The target is ribonuclease P protein component 1 from Candidatus Woesearchaeota.

Target sequence: MSCNMPLVEQLLRGELIGLHARVVSSRNSYNAGIEGRVVYETRNTLTIQHGGREKRIIKKNCVLEFEFKNRRVIIKGDWLVARPEERTKSRVKLVK

Starting antibody Fv, numbered sequentially along each chain: VH: EVQLVESGGGLVQPGRSLRLSCAASGFTNDEYTIHWARQVPGKGLEWVSGIIIIYDWIEYADSVKGRFAMSRDNAKNSLYLEMNSLRTEDTALYYCAKSNLYEDLDVGYGMDVWGQGTTVTVSS VL: DIQMTQSPSSLSASVGDRVTITCRASQSISSYLSWYQQKPGKAPKLLINSASILASGVPPWFSGSGSGTDFTLTISSLQPEDFATYYCQQTYTARRTFGQGTKVEIK

A model of the two together, with the target as the first chain:
Amino acid sequence: MSCNMPLVEQLLRGELIGLHARVVSSRNSYNAGIEGRVVYETRNTLTIQHGGREKRIIKKNCVLEFEFKNRRVIIKGDWLVARPEERTKSRVKLVK
Amino acid sequence: EVQLVESGGGLVQPGRSLRLSCAASGFTNDEYTIHWARQVPGKGLEWVSGIIIIYDWIEYADSVKGRFAMSRDNAKNSLYLEMNSLRTEDTALYYCAKSNLYEDLDVGYGMDVWGQGTTVTVSS
Amino acid sequence: DIQMTQSPSSLSASVGDRVTITCRASQSISSYLSWYQQKPGKAPKLLINSASILASGVPPWFSGSGSGTDFTLTISSLQPEDFATYYCQQTYTARRTFGQGTKVEIK
């Protein structure tokens, strides 16, 4: 694992479960501000433990902040659309 | 050194349109957000809109949503605020400003570079 | 949207005074709050990121504290150049919100 990869690339290739995430913006405005630890991931969704409840977030409809390696970084949810194992293979096409 | 310069302000009648420009220079990457904020003379600051450059993700304040549109010209490194259906309450000094997409040590999400503003007056 | 309420709306102070300005959010915004200083005829200047982190070049007599809903900007010893209007801004969501501003005037 290269320690010199850009932080966004490291995040995209890494495990999201266990990270703290916050929905910064969402096409479903109800979801903006949902914040907590990521507990599940599928191709199209992340599940965030928010205030004692699990909230399922559709990746492509939002922008999220992650805490990663003592830094915080904002990423478009569309860039996370892939199964976790497929996302780490660099064959995931990044749109925009 | 990052610099932002607004232009395109002026006097315009209610119901008409005006386009503001924000010329950006000194950026070394696309990892930032450009915001528009406005201020009625003698009053406080109001956030208007923002675009996350690398993601082409745009948000608007409710007061302008549906009337204002952000766009950009990658070749000129310029951002635009297209203001349609202008109202007298849109009269203000308009600033563009930049924020980062990350938080680390001395860097956060604050609007850390501002232009000097361009004035929009909407009146009959 | 998240409402930001500053207090007081204005105050008068003398050089050397300790000045405290508060900002309250309508919901928890964790530590996602910035403070700005604005002098007449000038663009705002970022003072503080993340509730408490001084931006580059900001004098050490400025400090910020708080998390959740209640935040404070403190000027420990007011200098002549610090007479200005101060704004808080939540950065918790992409649709940002400024407080109404606090004008600090010479007594």

All structures here are computed, so every effect on binding is a prediction rather than a measurement.

## Step 1

Heavy-chain Trp57 lies against target Ser25, Arg27 and Val63, light-chain Ala94 meets target Val24, and heavy-chain Asp56 has no steady contact. What follows from Asp56 to Tyr, Trp57 to Tyr and Ala94 to Val?

A large loss of affinity is predicted, and the starting design remains the baseline. No reliable pose emerges, though losing tryptophan's broad ring is a plausible cause.

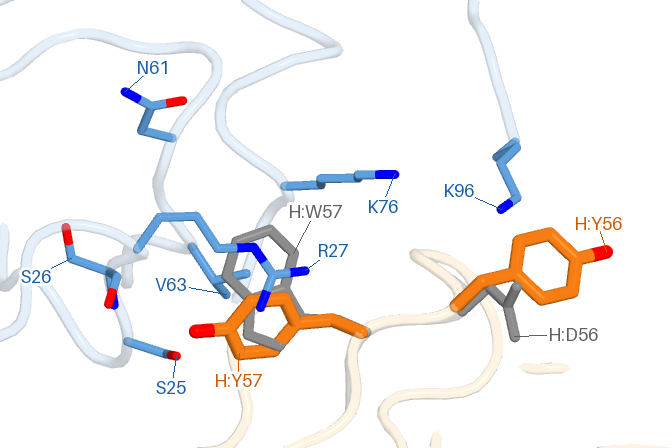
Heavy-chain Trp57 to Tyr and Asp56 to Tyr are overlaid near target Ser25 and Lys76, with old side chains gray, new ones orange and target residues blue. These views use one predicted model apiece and draw its polar contacts as dashes; the text counts only contacts that most of the models share.

## Step 2

Light-chain Tyr32 hydrogen-bonds to target Glu65 and Arg72, and light-chain Tyr92 to target Gly33 and Glu35. How do Tyr32 to Asp and Tyr92 to Phe fare alongside heavy-chain Asp56 to Ala?

They are predicted to weaken binding greatly. Asp32 forms salt bridges with target Arg22 and Arg72 but sits near negative Glu65. Phe92 loses both side-chain hydrogen bonds, and Ala56 makes no steady contact. Repulsion and lost bonds probably outweigh the bridges.

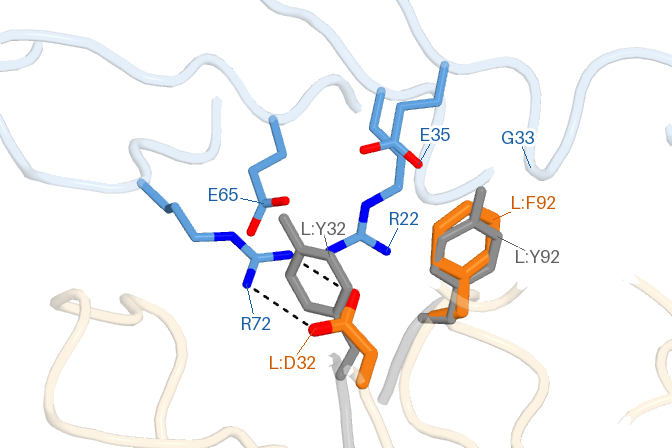
Light-chain Tyr32 to Asp and Tyr92 to Phe appear with target Arg22, Glu35 and Glu65.

## Step 3

Heavy-chain Asp104 forms a salt bridge with target Arg71, while light-chain Tyr92 rests on target Arg22, Gly33 and Glu35. What about Asp104 to Asn with Tyr92 to Trp?

The pair is expected to enhance affinity and joins the baseline. Asn104 gives up the bridge, while Trp92 keeps tyrosine's packing partners. The larger ring may cover them better, though neither edit is tested alone.

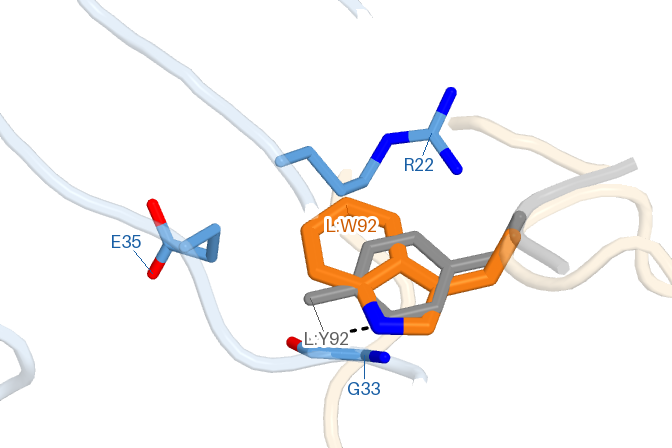
Light-chain Tyr92 to Trp appears with target Arg22, Gly33 and Glu35.

## Step 4

Heavy-chain Ile54 grazes target Met5 and Lys96, and light-chain Thr93 rests on target Ala32. What do Ile54 to Thr and Thr93 to Gln do?

They bring a large predicted loss. Neither new residue holds a contact, and the pose shifts, separating heavy-chain Tyr102 from target Asn4 and Val73. The original residues may help seat the antibody.

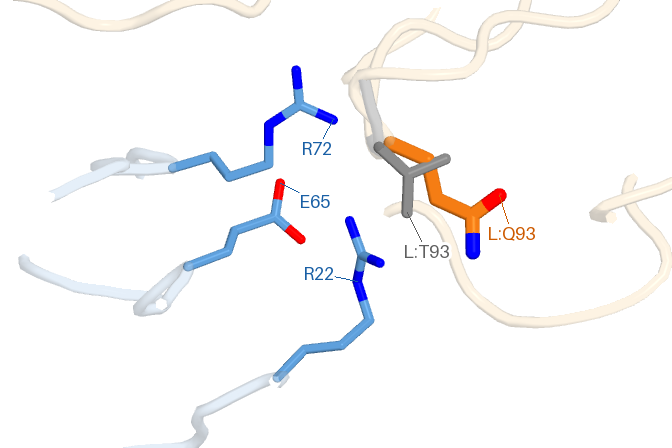
Light-chain Thr93 to Gln is overlaid with target Arg22, Glu65 and Arg72.

## Step 5

Light-chain Thr91 brushes target Arg22, beside Trp92 on that arginine and Thr93 on target Ala32. How does binding respond to Thr91 to Asp, Trp92 to Asp and Thr93 to Leu?

It is predicted to weaken sharply, with no dependable pose. Replacing a ring with negative charge near target Glu35 may contribute.

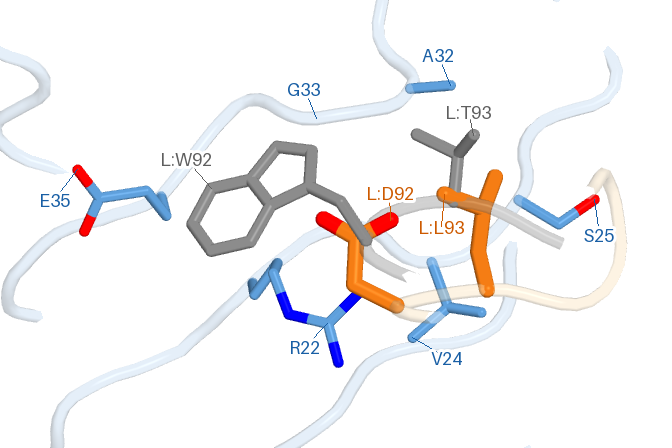
Light-chain Trp92 to Asp and Thr93 to Leu are overlaid near target Arg22, Ala32 and Glu35.

## Step 6

Heavy-chain Tyr102 touches target Asn4, Val8 and Val73, while heavy-chain Asn104 and light-chain Arg95 lack steady partners. What comes of Tyr102 to Trp, Asn104 to Gly and Arg95 to Lys?

Predicted affinity is about unchanged, so the baseline stays. Trp102 meets target Cys3 and Asn4, Gly104 skims target Arg71, and Lys95 remains free. Another aromatic ring apparently serves at 102.

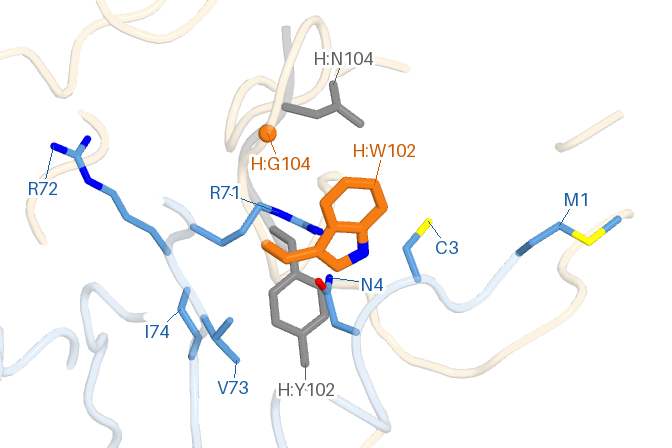
Heavy-chain Tyr102 to Trp and Asn104 to Gly appear with target Cys3, Asn4 and Arg71.

## Step 7

Heavy-chain Glu31 hydrogen-bonds to target Asn4. Light-chain Tyr32 spans target Arg22, Glu65 and Arg72, and light-chain Thr93 meets target Ala32. What follows Glu31 to Arg, Tyr32 to Leu and Thr93 to Ala?

These edits are expected to reduce affinity. Leu32 retains only packing against target Arg72, while Arg31 and Ala93 just graze target Pro6 and Val24. Losing tyrosine's hydrogen bonds is a likely cost.

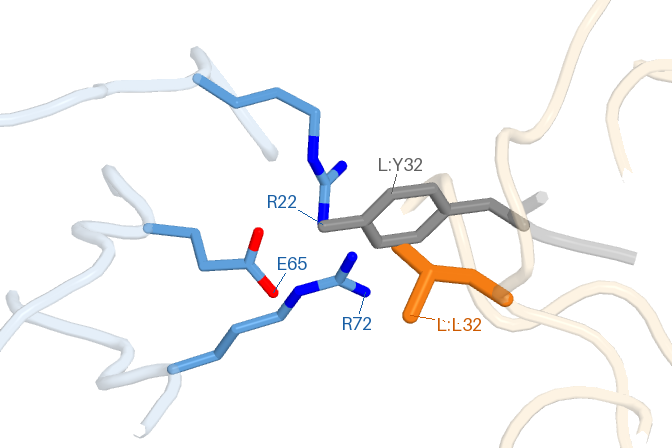
Light-chain Tyr32 to Leu appears with target Arg22, Glu65 and Arg72.

## Step 8

Heavy-chain Asn29 brushes target Met1, heavy-chain Trp57 covers target Ser25 and Val63, and light-chain Trp92 covers target Arg22. What about Asn29 to Met, Trp57 to Tyr and Trp92 to Thr?

The predicted loss is large and the pose uncertain. Shrinking both tryptophans probably removes too much packing surface.

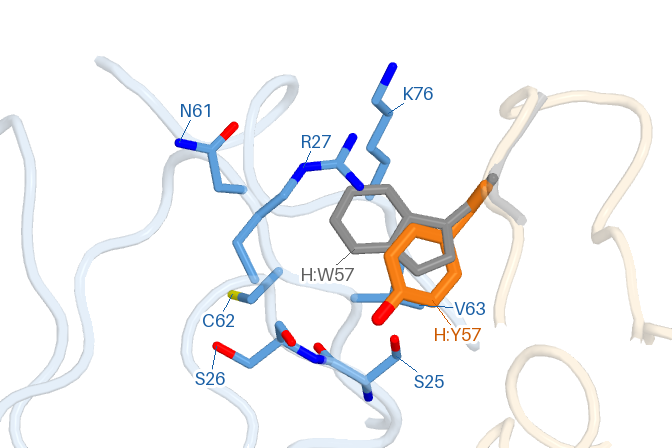
Heavy-chain Trp57 to Tyr is overlaid near target Ser25, Arg27 and Val63.

## Step 9

Heavy-chain Glu31 bonds to target Asn4, Ile54 skims target Met5, and Leu101 leans on target Ile74. How do Glu31 to Arg, Ile54 to Val and Leu101 to Met fare?

Predicted binding holds level, and the baseline stands. Arg31 hydrogen-bonds to the backbone of target Ile74, Met101 packs against that residue, and Val54 grazes target Trp79. Arginine's tolerance here points toward the light-chain edits in step 7.

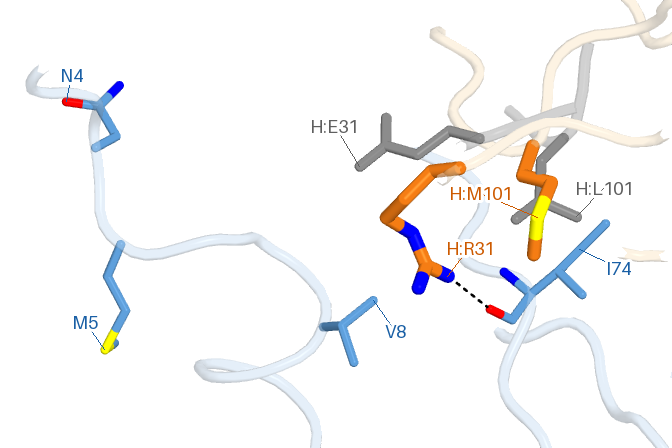
Heavy-chain Glu31 to Arg and Leu101 to Met appear with target Asn4 and Ile74.

## Step 10

Heavy-chain Tyr55 lies along target Ile74, Ile75, Lys76 and Trp79. Heavy-chain Ile52 grazes target Val63, and Tyr102 meets target Val8 and Val73. What do Ile52 to Asn, Tyr55 to Trp and Tyr102 to Asp do?

They are predicted to weaken binding severely, leaving no trustworthy pose. Charge beside the valines, or losing Tyr55's hydrogen bond to the target Ile74 backbone, could be responsible.

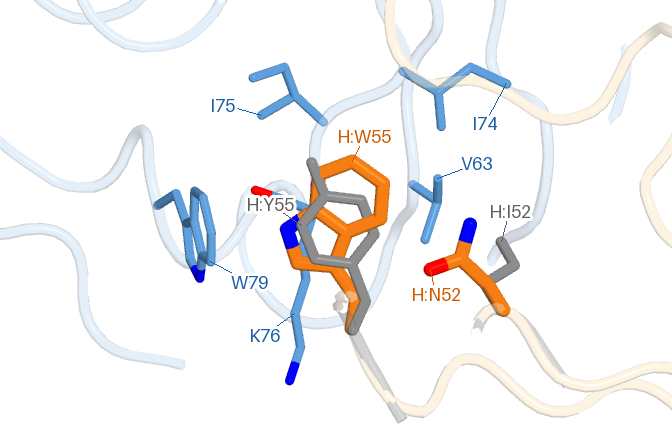
Heavy-chain Tyr55 to Trp and Ile52 to Asn are overlaid near target Val63, Ile74 and Trp79.

## Step 11

Heavy-chain Glu31 bonds to target Asn4, and heavy-chain Glu103 forms a salt bridge with target Arg72. What happens with Glu31 to Val and Glu103 to Gln?

Little change in affinity is predicted, and neither edit is kept. Val31 meets target Met5, while Gln103 packs against target Arg72 and bonds to it backbone to backbone. The salt bridge seems dispensable.

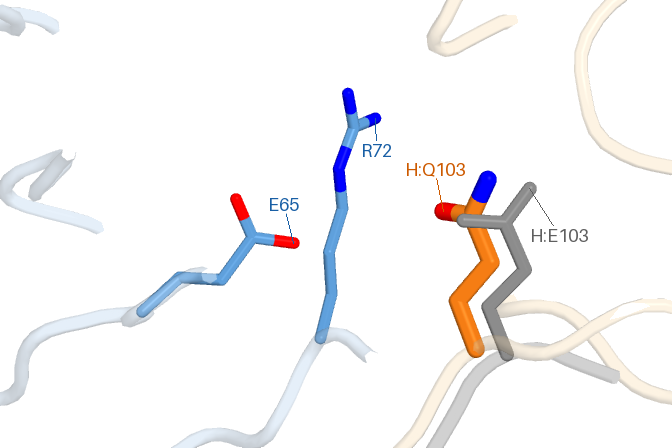
Heavy-chain Glu103 to Gln appears with target Glu65 and Arg72.

## Step 12

Heavy-chain Tyr102 sits on target Val8 and Val73, and light-chain Thr93 on target Ala32. Where do Tyr102 to Thr and Thr93 to Glu lead?

They lead to a large predicted loss, without a settled pose. Threonine may be too short to reach the valines, and glutamate may suit the alanine poorly.

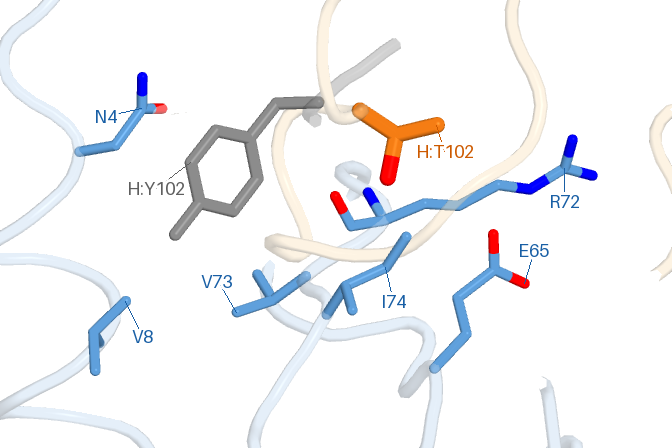
Heavy-chain Tyr102 to Thr is overlaid near target Val8 and Val73.

## Step 13

Heavy-chain Tyr55 and Leu101 both press on target Ile74, with Tyr102 on neighboring target Val73. What about Tyr55 to Arg, Leu101 to Glu and Tyr102 to Phe?

The combination is expected to reduce affinity greatly. The new contacts are uncertain, but placing two charges around a nonpolar isoleucine is plausibly costly.

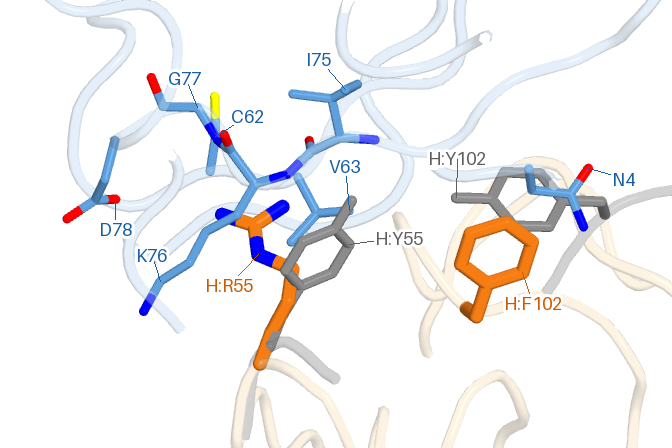
Heavy-chain Tyr55 to Arg and Tyr102 to Phe are overlaid near target Asn4, Ile75 and Lys76.

## Step 14

Heavy-chain Glu59 hydrogen-bonds to target Ser25, while heavy-chain Tyr102 covers target Asn4, Val8 and Val73. How do Glu59 to Tyr and Tyr102 to Leu fare?

Binding is predicted to weaken steeply, and no clear pose results. Leucine may not substitute for a flat ring, or Tyr59 may crowd the serine.

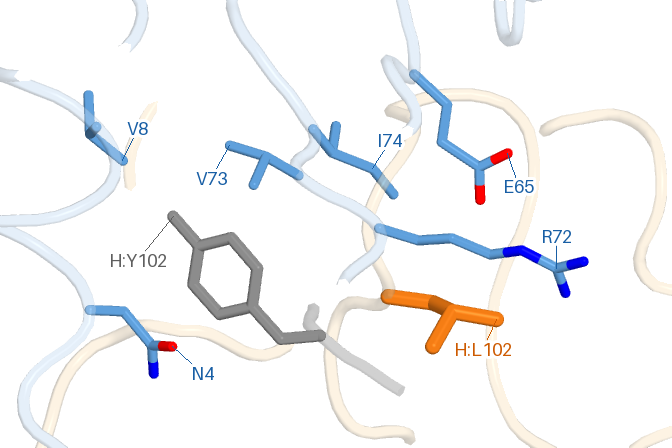
Heavy-chain Tyr102 to Leu is overlaid near target Asn4, Val8 and Val73.

## Step 15

Light-chain Arg95 has no steady partner, unlike heavy-chain Tyr102 on the target's valines. What follows Tyr102 to Asn and Arg95 to Asp?

A large loss is predicted, with the pose unresolved. A small polar residue probably fits the valines poorly, though the charge reversal could also matter.

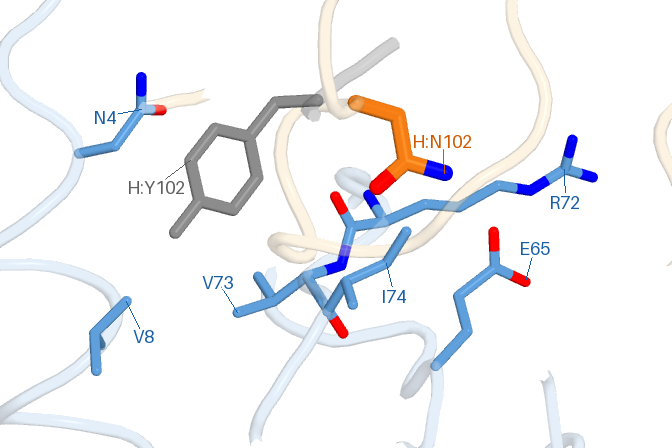
Heavy-chain Tyr102 to Asn is overlaid near target Val8 and Val73.

## Step 16

Heavy-chain Asn29 grazes target Met1, heavy-chain Glu103 pairs with target Arg72, and light-chain Thr93 touches target Ala32. What comes of Asn29 to Asp, Glu103 to Pro and Thr93 to Ile?

They are predicted to strengthen binding, and all enter the baseline. Asp29 has no steady contact, Pro103 meets target Arg72 without a salt bridge, and Ile93 stays on target Ala32. These contacts do not explain the gain, though proline may stiffen its loop and isoleucine may pack better.

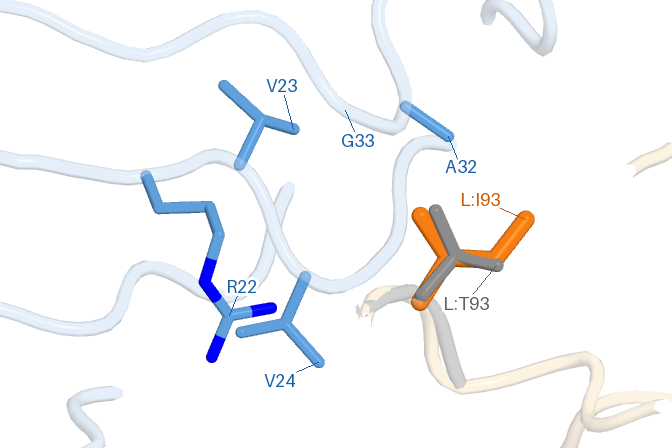
Light-chain Thr93 to Ile appears with target Val24 and Ala32.

## Step 17

Heavy-chain Tyr102 contacts target Asn4, Val8 and Val73, and heavy-chain Pro103 contacts target Arg72. What do Tyr102 to Phe and Pro103 to Arg do?

Predicted affinity stays much the same, and the baseline is retained. Phe102 keeps those partners, suggesting that the ring matters more than the hydroxyl. Arg103 packs against target Arg72 and adds a backbone hydrogen bond.

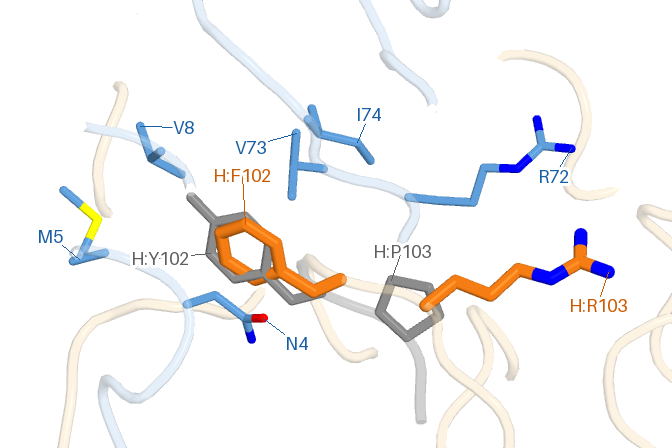
Heavy-chain Tyr102 to Phe and Pro103 to Arg appear with target Val8, Arg72 and Val73.

## What the predictions favor

The best design comes from step 16 and is predicted to bind far more strongly than the start. It carries heavy-chain Asp29, Pro103 and Asn104 with light-chain Trp92 and Ile93.

Final sequence: VH: EVQLVESGGGLVQPGRSLRLSCAASGFTDDEYTIHWARQVPGKGLEWVSGIIIIYDWIEYADSVKGRFAMSRDNAKNSLYLEMNSLRTEDTALYYCAKSNLYPNLDVGYGMDVWGQGTTVTVSS VL: DIQMTQSPSSLSASVGDRVTITCRASQSISSYLSWYQQKPGKAPKLLINSASILASGVPPWFSGSGSGTDFTLTISSLQPEDFATYYCQQTWIARRTFGQGTKVEIK

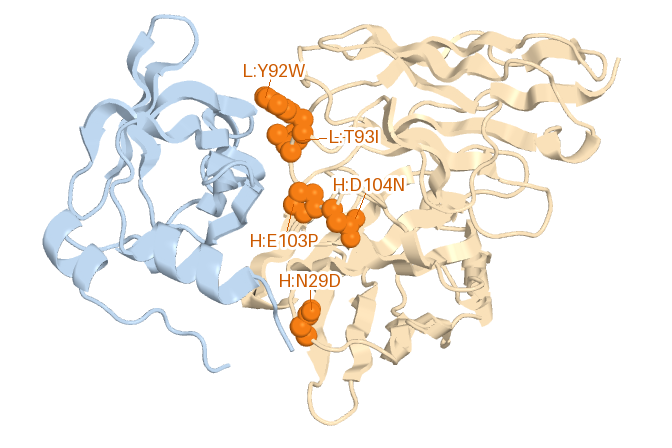
The final complex shows the target in pale blue, the antibody in pale orange and the changed side chains as orange spheres.

The predictions favor an aromatic interface, although every step combines edits, so individual roles are inferred. The heavy-chain anchors are Tyr55 along target Ile74 to Lys76, Trp57 across target Ser25 and Val63, and an aromatic ring at 102 near target Asn4. The light-chain anchors are Tyr32, bonding to target Glu65 and Arg72, and Trp92 over target Arg22, with Ile93 beside it on target Ala32.

Heavy-chain positions 31, 103 and 104 accept varied side chains, and salt bridges to target Arg71 and Arg72 appear optional. The predictions argue against shrinking the anchors, placing acids near target Glu35 or Glu65, and putting charge against target Val8, Val73 or Ile74.